Researcher: The target is a DUF4440 domain-containing protein from Microscilla, with this sequence: MNSFKSITGLIIATFLYTLPLHAQRSTQAIQEVTQAIEAFNQAFLTADVIFLDQHLTEEYIHSNSGSALIDKKGWLNYIKKRHTQLKSGQLKVHTYQMTELTVKVYGNSAIANGLITSSGVFRAKKFKSIIRVTQMWVKEKNVWKRAAFHDSKLSK

The starting design is an 89-residue minibinder: QSSYGFRSGGNGFDFPWMLNIVLDQAEDLLAELDDEDDDEDDEEDERDLRLYAEMLAEALPDMDPDDRTPQRRQAERVLARLQAALRRR

Co-folded model of the target and the binder:
């Protein structure tokens, strides 16, 4: 009688423990990707080429509407020019925010979607931009790296 | 130089995102000028037309001449419209 109750109680308790543990792993991965995105956005703002190089996959794919695909080397060449433009004062970024961030984790991969709103001055002309972005992230050797990026302009 | 993954034009756009912003803003200006009959802020508008035309004229040589993307075609069309608008001034 007591051993049956003990066995049943153990099975129920084991099941309950495994459910919270699985939720913790999924929540942890979402937090890790969110923090990686935030750090990447900060490095982009300052054109930190070393950090960005370290947080892109080697087979990185970057695109938007209307352009050809950009690989890691091409994208990092853009970042080097952005750094020069920031240092010279040709480019000033006043705002750069990601909102509506949604992260879905698939094992060691993740898909992120959000809005990037930005504003500033380029060559004495003010600009504003609102784009919807989809990103793929992969975890390589315990580091989340961006593997793909696509943006589209929102309708005005 | 020519074999590198980046172009030699230091003042041009290499990132299609910024080029898209410039194209969008230039098209808005051109549409605004087409719809208006008066000429308020003519001096500011002429400065903006010149600035956008300069930006696009600098960016096009840095793009692959065999580039058949919609963005390259748009840049060529918008530059031509900017230059035509400047000639009418």
């Amino acid at each position: 009688m007591n051993s049956f109750k003990s066995i049943t109680g153990l099975i129920i308790a084991t099941f309950l423990y495994t459910l919270p543990l699985h939720a913790q792993r999924s929540t942890q991965a979402i937090q890790e990707v969110t923090q990686a995105i935030e750090a990447f956005n900060q490095a982009f703002l300052t054109a930190d080429v070393i950090f960005l190089d370290q947080h892109l996959t080697e087979e990185y794919i970057h695109s938007n509407s209307g352009s050809a695909l950009i690989d890691k080397k091409g994208w990092l060449n853009y970042i080097k020019k952005r750094h020069t433009q920031l240092k010279s004062g040709q480019l000033k970024v006043h705002t750069y925010q990601m909102t509506e961030l949604t992260v879905k984790v698939y094992g060691n991969s993740a898909i992120a979607n959000g809005l990037i709103t930005s504003s500033g001055v380029f060559r004495a002309k003010k600009f504003k931009s609102i784009i919807r972005v989809t990103q793929m992230w992969v975890k390589e050797k315990n580091v989340w790296k961006r593997a793909a990026f696509h943006d589209s302009k929102l309708s005005k | 130089q020519s074999s590198y993954g980046f172009r030699s034009g230091g003042n041009g756009f290499d990132f299609p995102w910024m080029l898209n912003i410039v194209l969008d803003q230039a098209e808005d200006l051109l549409a605004e000028l087409d719809d208006e009959d008066d000429d308020e802020d003519d001096e500011e508008d002429e400065r903006d037309l010149r600035l956008y035309a300069e930006m696009l004229a600098e960016a096009l040589p840095d793009m692959d001449p065999d580039d058949r993307t919609p963005q390259r075609r748009q840049a060529e069309r918008v530059l031509a419209r900017l230059q035509a608008a400047l000639r009418r001034r």

Where does it sit on the target?

Modeller: All structures and binding outcomes here are predictions from modelled complexes, not measurements. The binder's first helix lies against target strands bearing Phe122, Phe127, Ser129 and Ile131, and the loop before it reaches the target's Tyr78 and Lys81. The second helix meets the target's Arg123 and Lys125, while the start of the third touches a target loop at Gly66. Each mutant is compared with the template, meaning the best design so far.

Researcher: Does Phe13 to Pro give the binder better predicted affinity than the template has?

Modeller: No, far poorer predicted affinity. The binder's Phe13 sits in a loop against the target's Phe122, and with proline there is no reliable pose. Losing the aromatic ring or restricting the backbone may be responsible in this template.

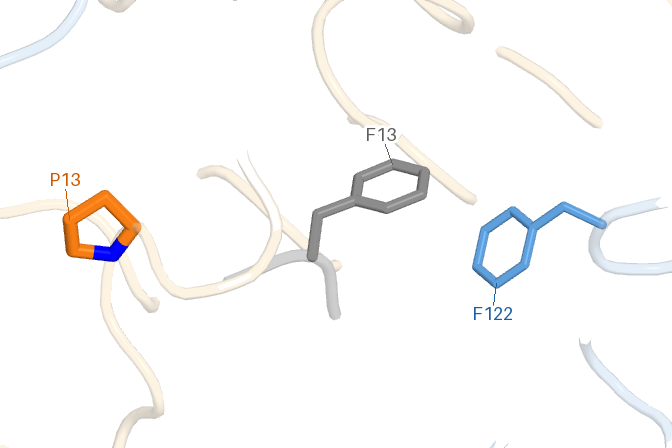
Binder Phe13 to Pro, overlaid on the template's pose near target Phe122, with the old side chain gray, the new one orange and target residues blue. Here and below, any dashes link polar atoms that lie close in one sampled model; only those that persist from model to model count as bonds in the text.

Researcher: Is it true, as my colleague thinks, that the binder with Phe15 to Asp is predicted to bind more poorly?

Modeller: No, predicted binding is comparable, so the template stays. In the binder's loop, Phe15 touches the target's His62, Trp75 and Tyr78. Aspartate keeps only Tyr78 but adds a hydrogen bond to it, which may offset the lost packing. The target's Ser67 also trades contact with binder Pro16 for Gln71.

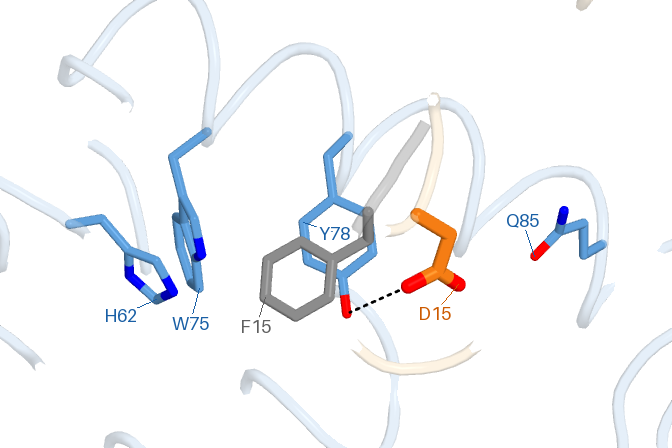
Binder Phe15 to Asp, with target His62, Trp75, Tyr78 and Gln85.

Researcher: If we swap in Phe15 to Asn and Leu51 to Glu, does the modelled binder hold on any differently?

Modeller: Yes, it is predicted to lose hold. The template has Phe15 against the target's aromatic residues and Leu51, in the second helix, against target Lys125. The mutant cannot be placed with confidence, and I cannot separate the two substitutions' effects.

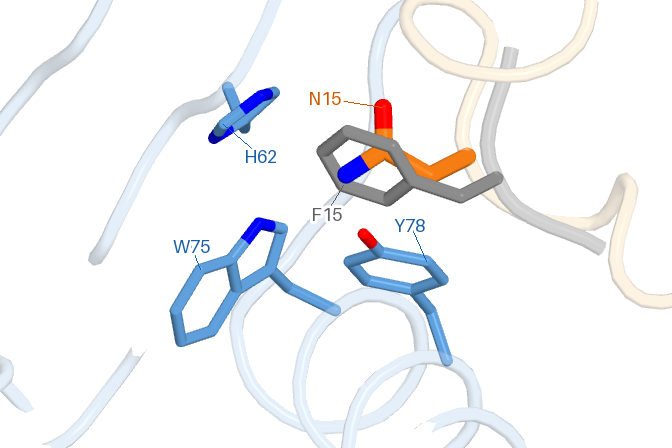
Binder Phe15 to Asn, with target His62, Trp75 and Tyr78.

Researcher: Can you tell me whether Asn11 to Tyr with Phe15 to His in the binder damages the interface?

Modeller: Yes, binding is expected to suffer. The loop residue Asn11 has no steady target contact, while histidine puts a smaller, more polar ring where Phe15 meets the target. No dependable pose emerges, so the contacts cannot say which substitution matters.

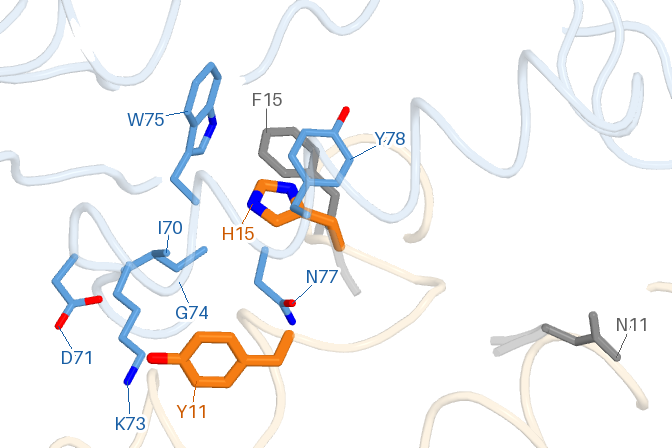
Binder Asn11 to Tyr and Phe15 to His, with target residues including Ile70, Trp75, Asn77 and Tyr78.

Researcher: Is Tyr52 to His expected to increase the binder's affinity?

Modeller: No, a large decrease is expected. Tyr52, in the second helix, rests against the target's Lys125, and the mutant's placement is uncertain. A broad aromatic ring suits both lysine's hydrocarbon stem and its positive charge, and histidine may be a poorer partner for either.

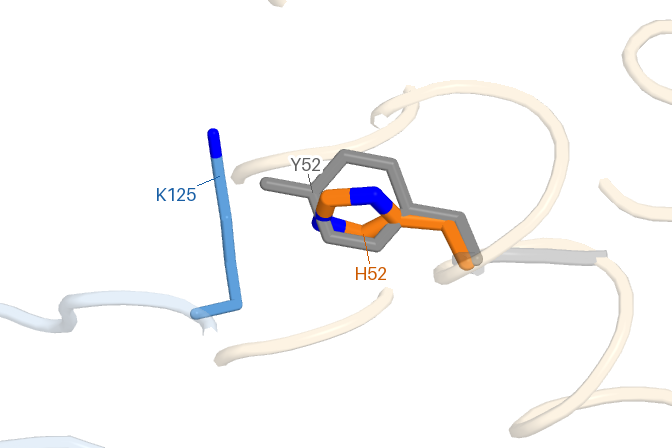
Binder Tyr52 to His, overlaid on the template's pose beside target Lys125.

Researcher: Does Asp14 to Arg with Thr69 to Asn give the binder better computed affinity?

Modeller: No, computed affinity is poorer. Both are loop positions: Asp14 touches target Lys81, while Thr69 hydrogen-bonds to the backbone of target Gly66 and touches Ser67 and Ala68 beside it. The mutant has no trustworthy pose. Arginine might be repelled by that lysine, but either substitution could be responsible.

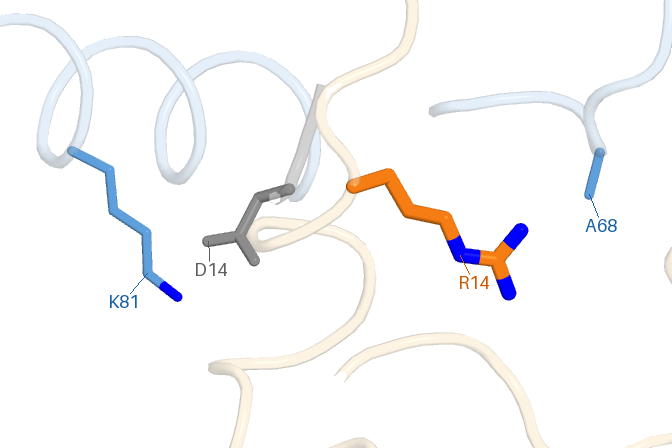
Binder Asp14 to Arg, overlaid on the template's pose, with target Ala68 and Lys81.

Researcher: My colleague expects Asp24 to Tyr in the binder to weaken binding. Do the predictions agree?

Modeller: Yes, predicted binding is far weaker. Asp24, in the first helix, forms a salt bridge with the target's Lys153, and the mutant has no well-defined position. Tyrosine removes the negative charge and adds bulk, so the lost pairing is a plausible cause.

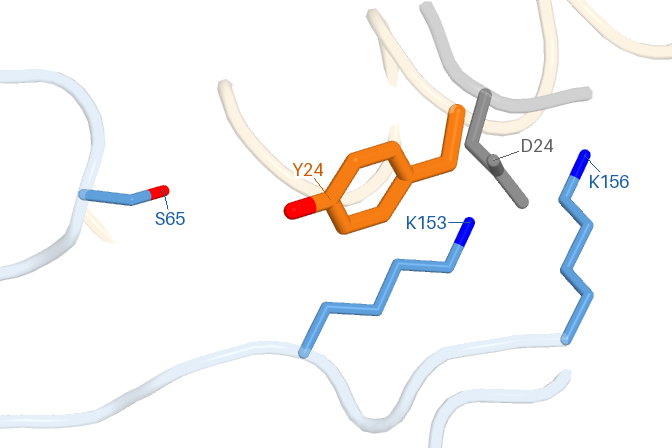
Binder Asp24 to Tyr, with target Ser65, Lys153 and Lys156.

Researcher: With Leu51 to Met alone, does the binder's predicted hold change?

Modeller: Yes, it is predicted to lose much of its hold. Leu51 lies against the target's Lys125, whereas the methionine mutant cannot be placed reliably. Both side chains are hydrophobic, which suggests that leucine's branched shape matters, either at the contact or within the binder.

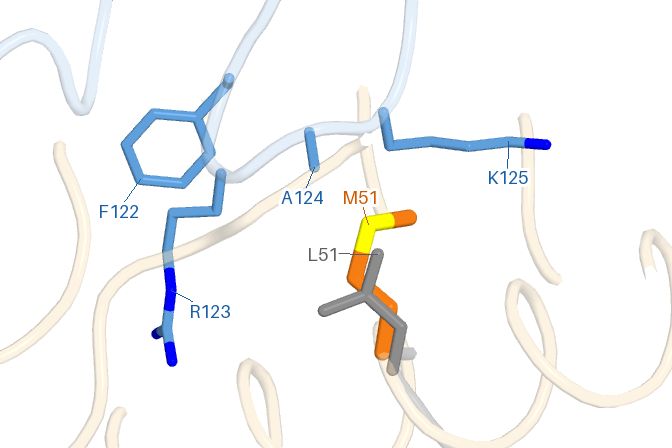
Binder Leu51 to Met, overlaid on the template's pose, with target Phe122, Arg123, Ala124 and Lys125.

Researcher: Would Asp14 to Ala in the binder damage the interface?

Modeller: No, it is predicted to benefit binding, and this mutant becomes the template. Aspartate touches the target's Lys81, whereas alanine touches neighbouring Arg82. Binder Pro16 gains contact with target Tyr78, though binder Trp17 loses its hydrogen bond to target Ser129 and its contact with Ile131. An acid looks suitable beside basic residues, but Asp14 makes no salt bridge, and a small neutral side chain may let the loop settle better.

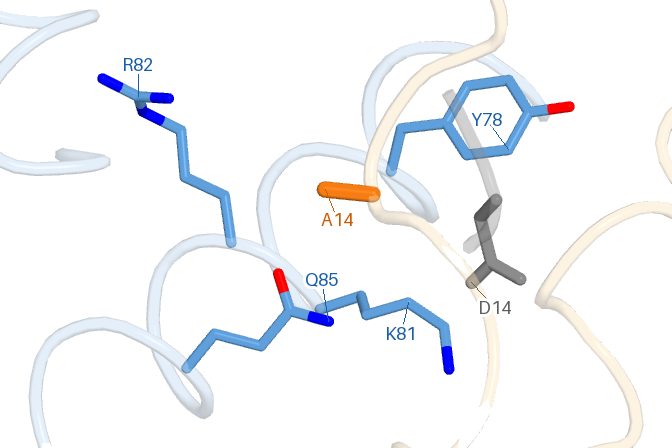
Binder Asp14 to Ala, with the earlier binder overlaid on the mutant's pose, near target Tyr78, Lys81, Arg82 and Gln85.

Researcher: Is Asn11 to Asp expected to raise this binder's affinity?

Modeller: No, a decrease is expected. Asn11 only grazes target Lys81, and aspartate only grazes target Gln85, but the pose shifts. Binder Gly12 loses a backbone hydrogen bond to that glutamine, and binder Phe13 and Ala14 leave target Phe122 and Arg82, respectively. The added charge may unsettle the whole loop.

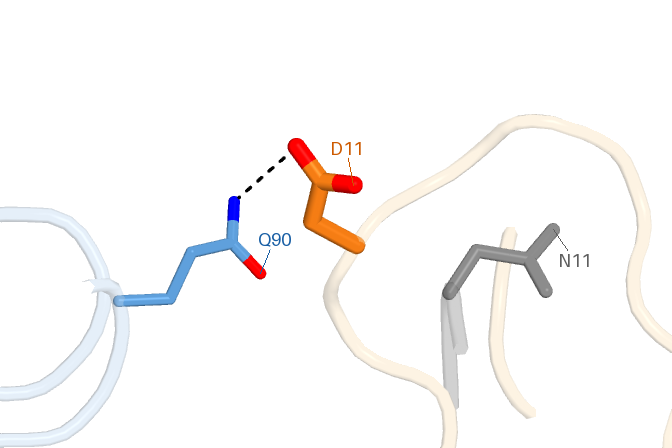
Binder Asn11 to Asp, with target Gln90.

Researcher: Does Met55 to Leu give the binder better predicted affinity than the template has?

Modeller: No, it is predicted to be far poorer. From the second helix, Met55 nestles against the target's Phe122 and Arg123, and leucine leaves the pose unresolved. Methionine's flexible, unbranched chain may fit where a branched one cannot.

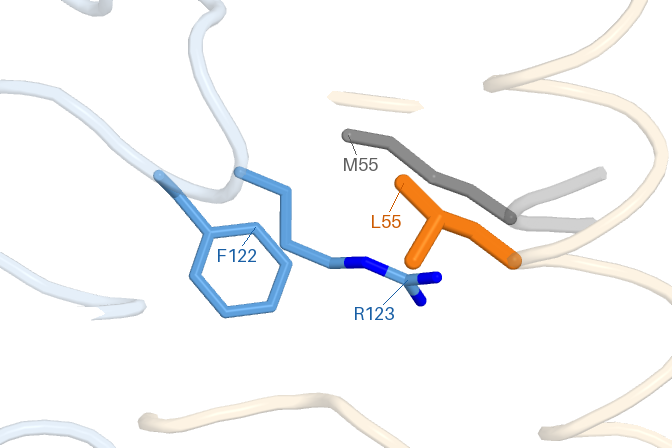
Binder Met55 to Leu, with target Phe122 and Arg123.

Researcher: My colleague thinks binder Phe15 to Asp lowers predicted binding on the current template. What is your opinion?

Modeller: It is predicted to bind far more strongly, and it becomes the template, keeping Ala14. Here Phe15 contacts the target's Phe44, Trp75, Tyr78, Ile79 and Arg82, while aspartate touches only Tyr78. However, binder Pro16 gains target Asn64, and binder Trp17 recovers its hydrogen bond to target Ser129 and its packing against Ile131. The smaller residue may let the first helix seat better. The same substitution makes little difference beside Asp14, so its value appears to depend on its neighbour.

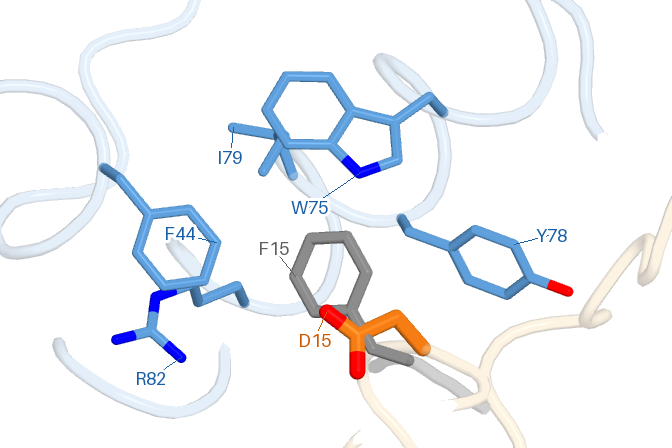
Binder Phe15 to Asp, with target Phe44, Trp75, Tyr78, Ile79 and Arg82.

Researcher: If we swap in Ser8 to Ala, does the modelled binder hold on differently?

Modeller: Yes, its predicted hold drops sharply. The loop residue Ser8 rests on target Tyr78, whereas alanine merely brushes target Asn77, and binder Pro16 loses target Asn64. Serine's hydroxyl may help shape the loop, but these contacts do not fully explain so large a drop.

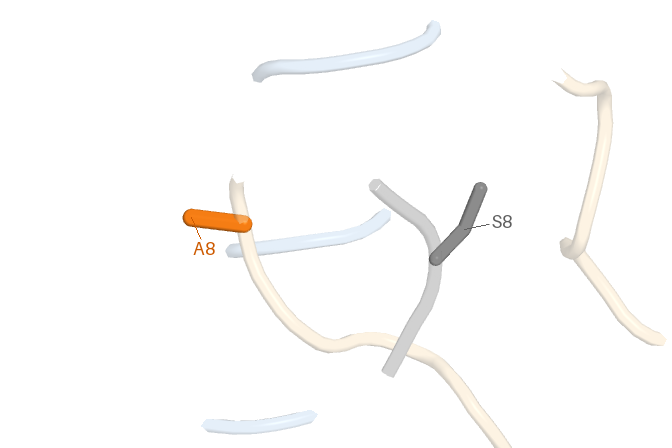
Binder Ser8 to Ala, with the earlier binder overlaid on the mutant's pose and no target residue close enough to draw.

Researcher: Could you tell me whether Trp17 to Val in the binder harms the interface?

Modeller: Yes, predicted binding suffers greatly. Trp17, in the first helix, spans the target's Phe127, Ser129 and Ile131 and hydrogen-bonds to the serine. The mutant has no convincing pose. Valine lacks that reach and the side-chain hydrogen bond donor, which probably leaves this strand surface poorly covered.

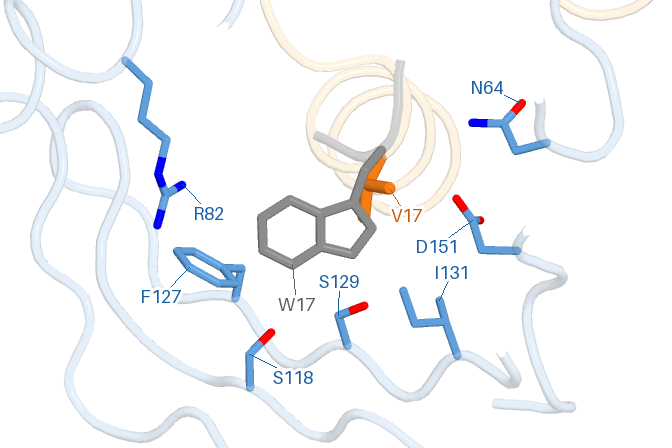
Binder Trp17 to Val, with target residues including Phe127, Ser129 and Ile131.

Researcher: Is Phe13 to Pro with Thr69 to Ser expected to increase the binder's affinity?

Modeller: Yes, an increase is expected, and both are kept. Pro13 still touches target Phe122. Ser69 keeps target Ser67 and Ala68 but loses the hydrogen bond to Gly66. Binder Asn11 gains a hydrogen bond to target Gln90 and a backbone hydrogen bond to target Arg123, and binder Ala14 gains target Lys81, while binder Gln25 loses target Phe127. Proline may suit a loop that now carries Ala14 and Asp15, but its contribution cannot be separated from serine's.

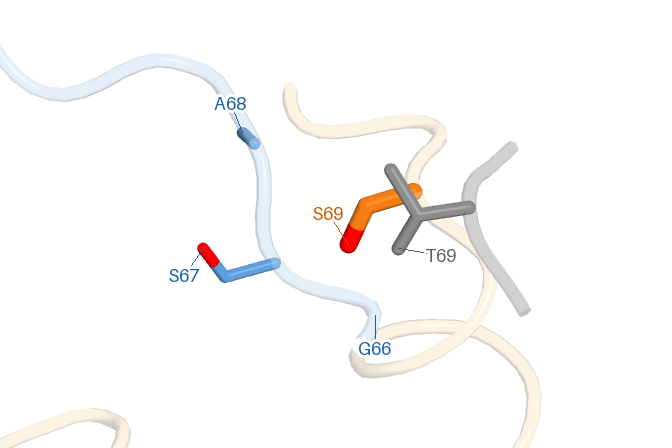
Binder Thr69 to Ser, with target Gly66, Ser67 and Ala68.

Researcher: Which design is best overall?

Modeller: The one carrying Phe13 to Pro, Asp14 to Ala, Phe15 to Asp and Thr69 to Ser. It has a confidently modelled interface and is predicted to bind far better than the start. Its sequence is: QSSYGFRSGGNGPADPWMLNIVLDQAEDLLAELDDEDDDEDDEEDERDLRLYAEMLAEALPDMDPDDRSPQRRQAERVLARLQAALRRR

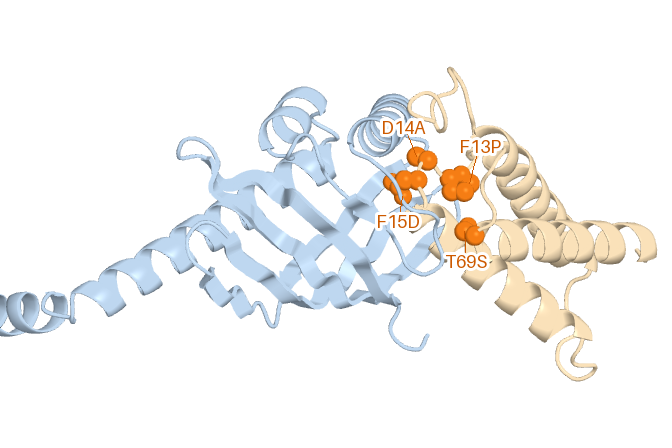
The whole final complex, with the target pale blue, the binder pale orange and side chains that differ from the start as orange spheres.

Researcher: What does this target want from a binder?

Modeller: The predictions favor closely fitted side chains over the target's strands: a large aromatic at binder Trp17 against target Ser129 and Ile131, flexible Met55 against target Phe122 and Arg123, and branched Leu51 and aromatic Tyr52 against target Lys125. They also favor an acid at binder Asp24, facing target Lys153. The binder's Asp28, Asp48, Glu54 and Asp62 form further salt bridges with this basic surface, though no mutant tests them.

In the binder's loop, the predictions favor keeping Ser8 and Asn11 and pairing a small Ala14 with Asp15. Pro13 is favored only in their company, together with Ser69. They argue against shrinking the aromatics at positions 17 and 52, treating leucine and methionine as interchangeable, or assuming that the loop residue with the most contacts is the best choice.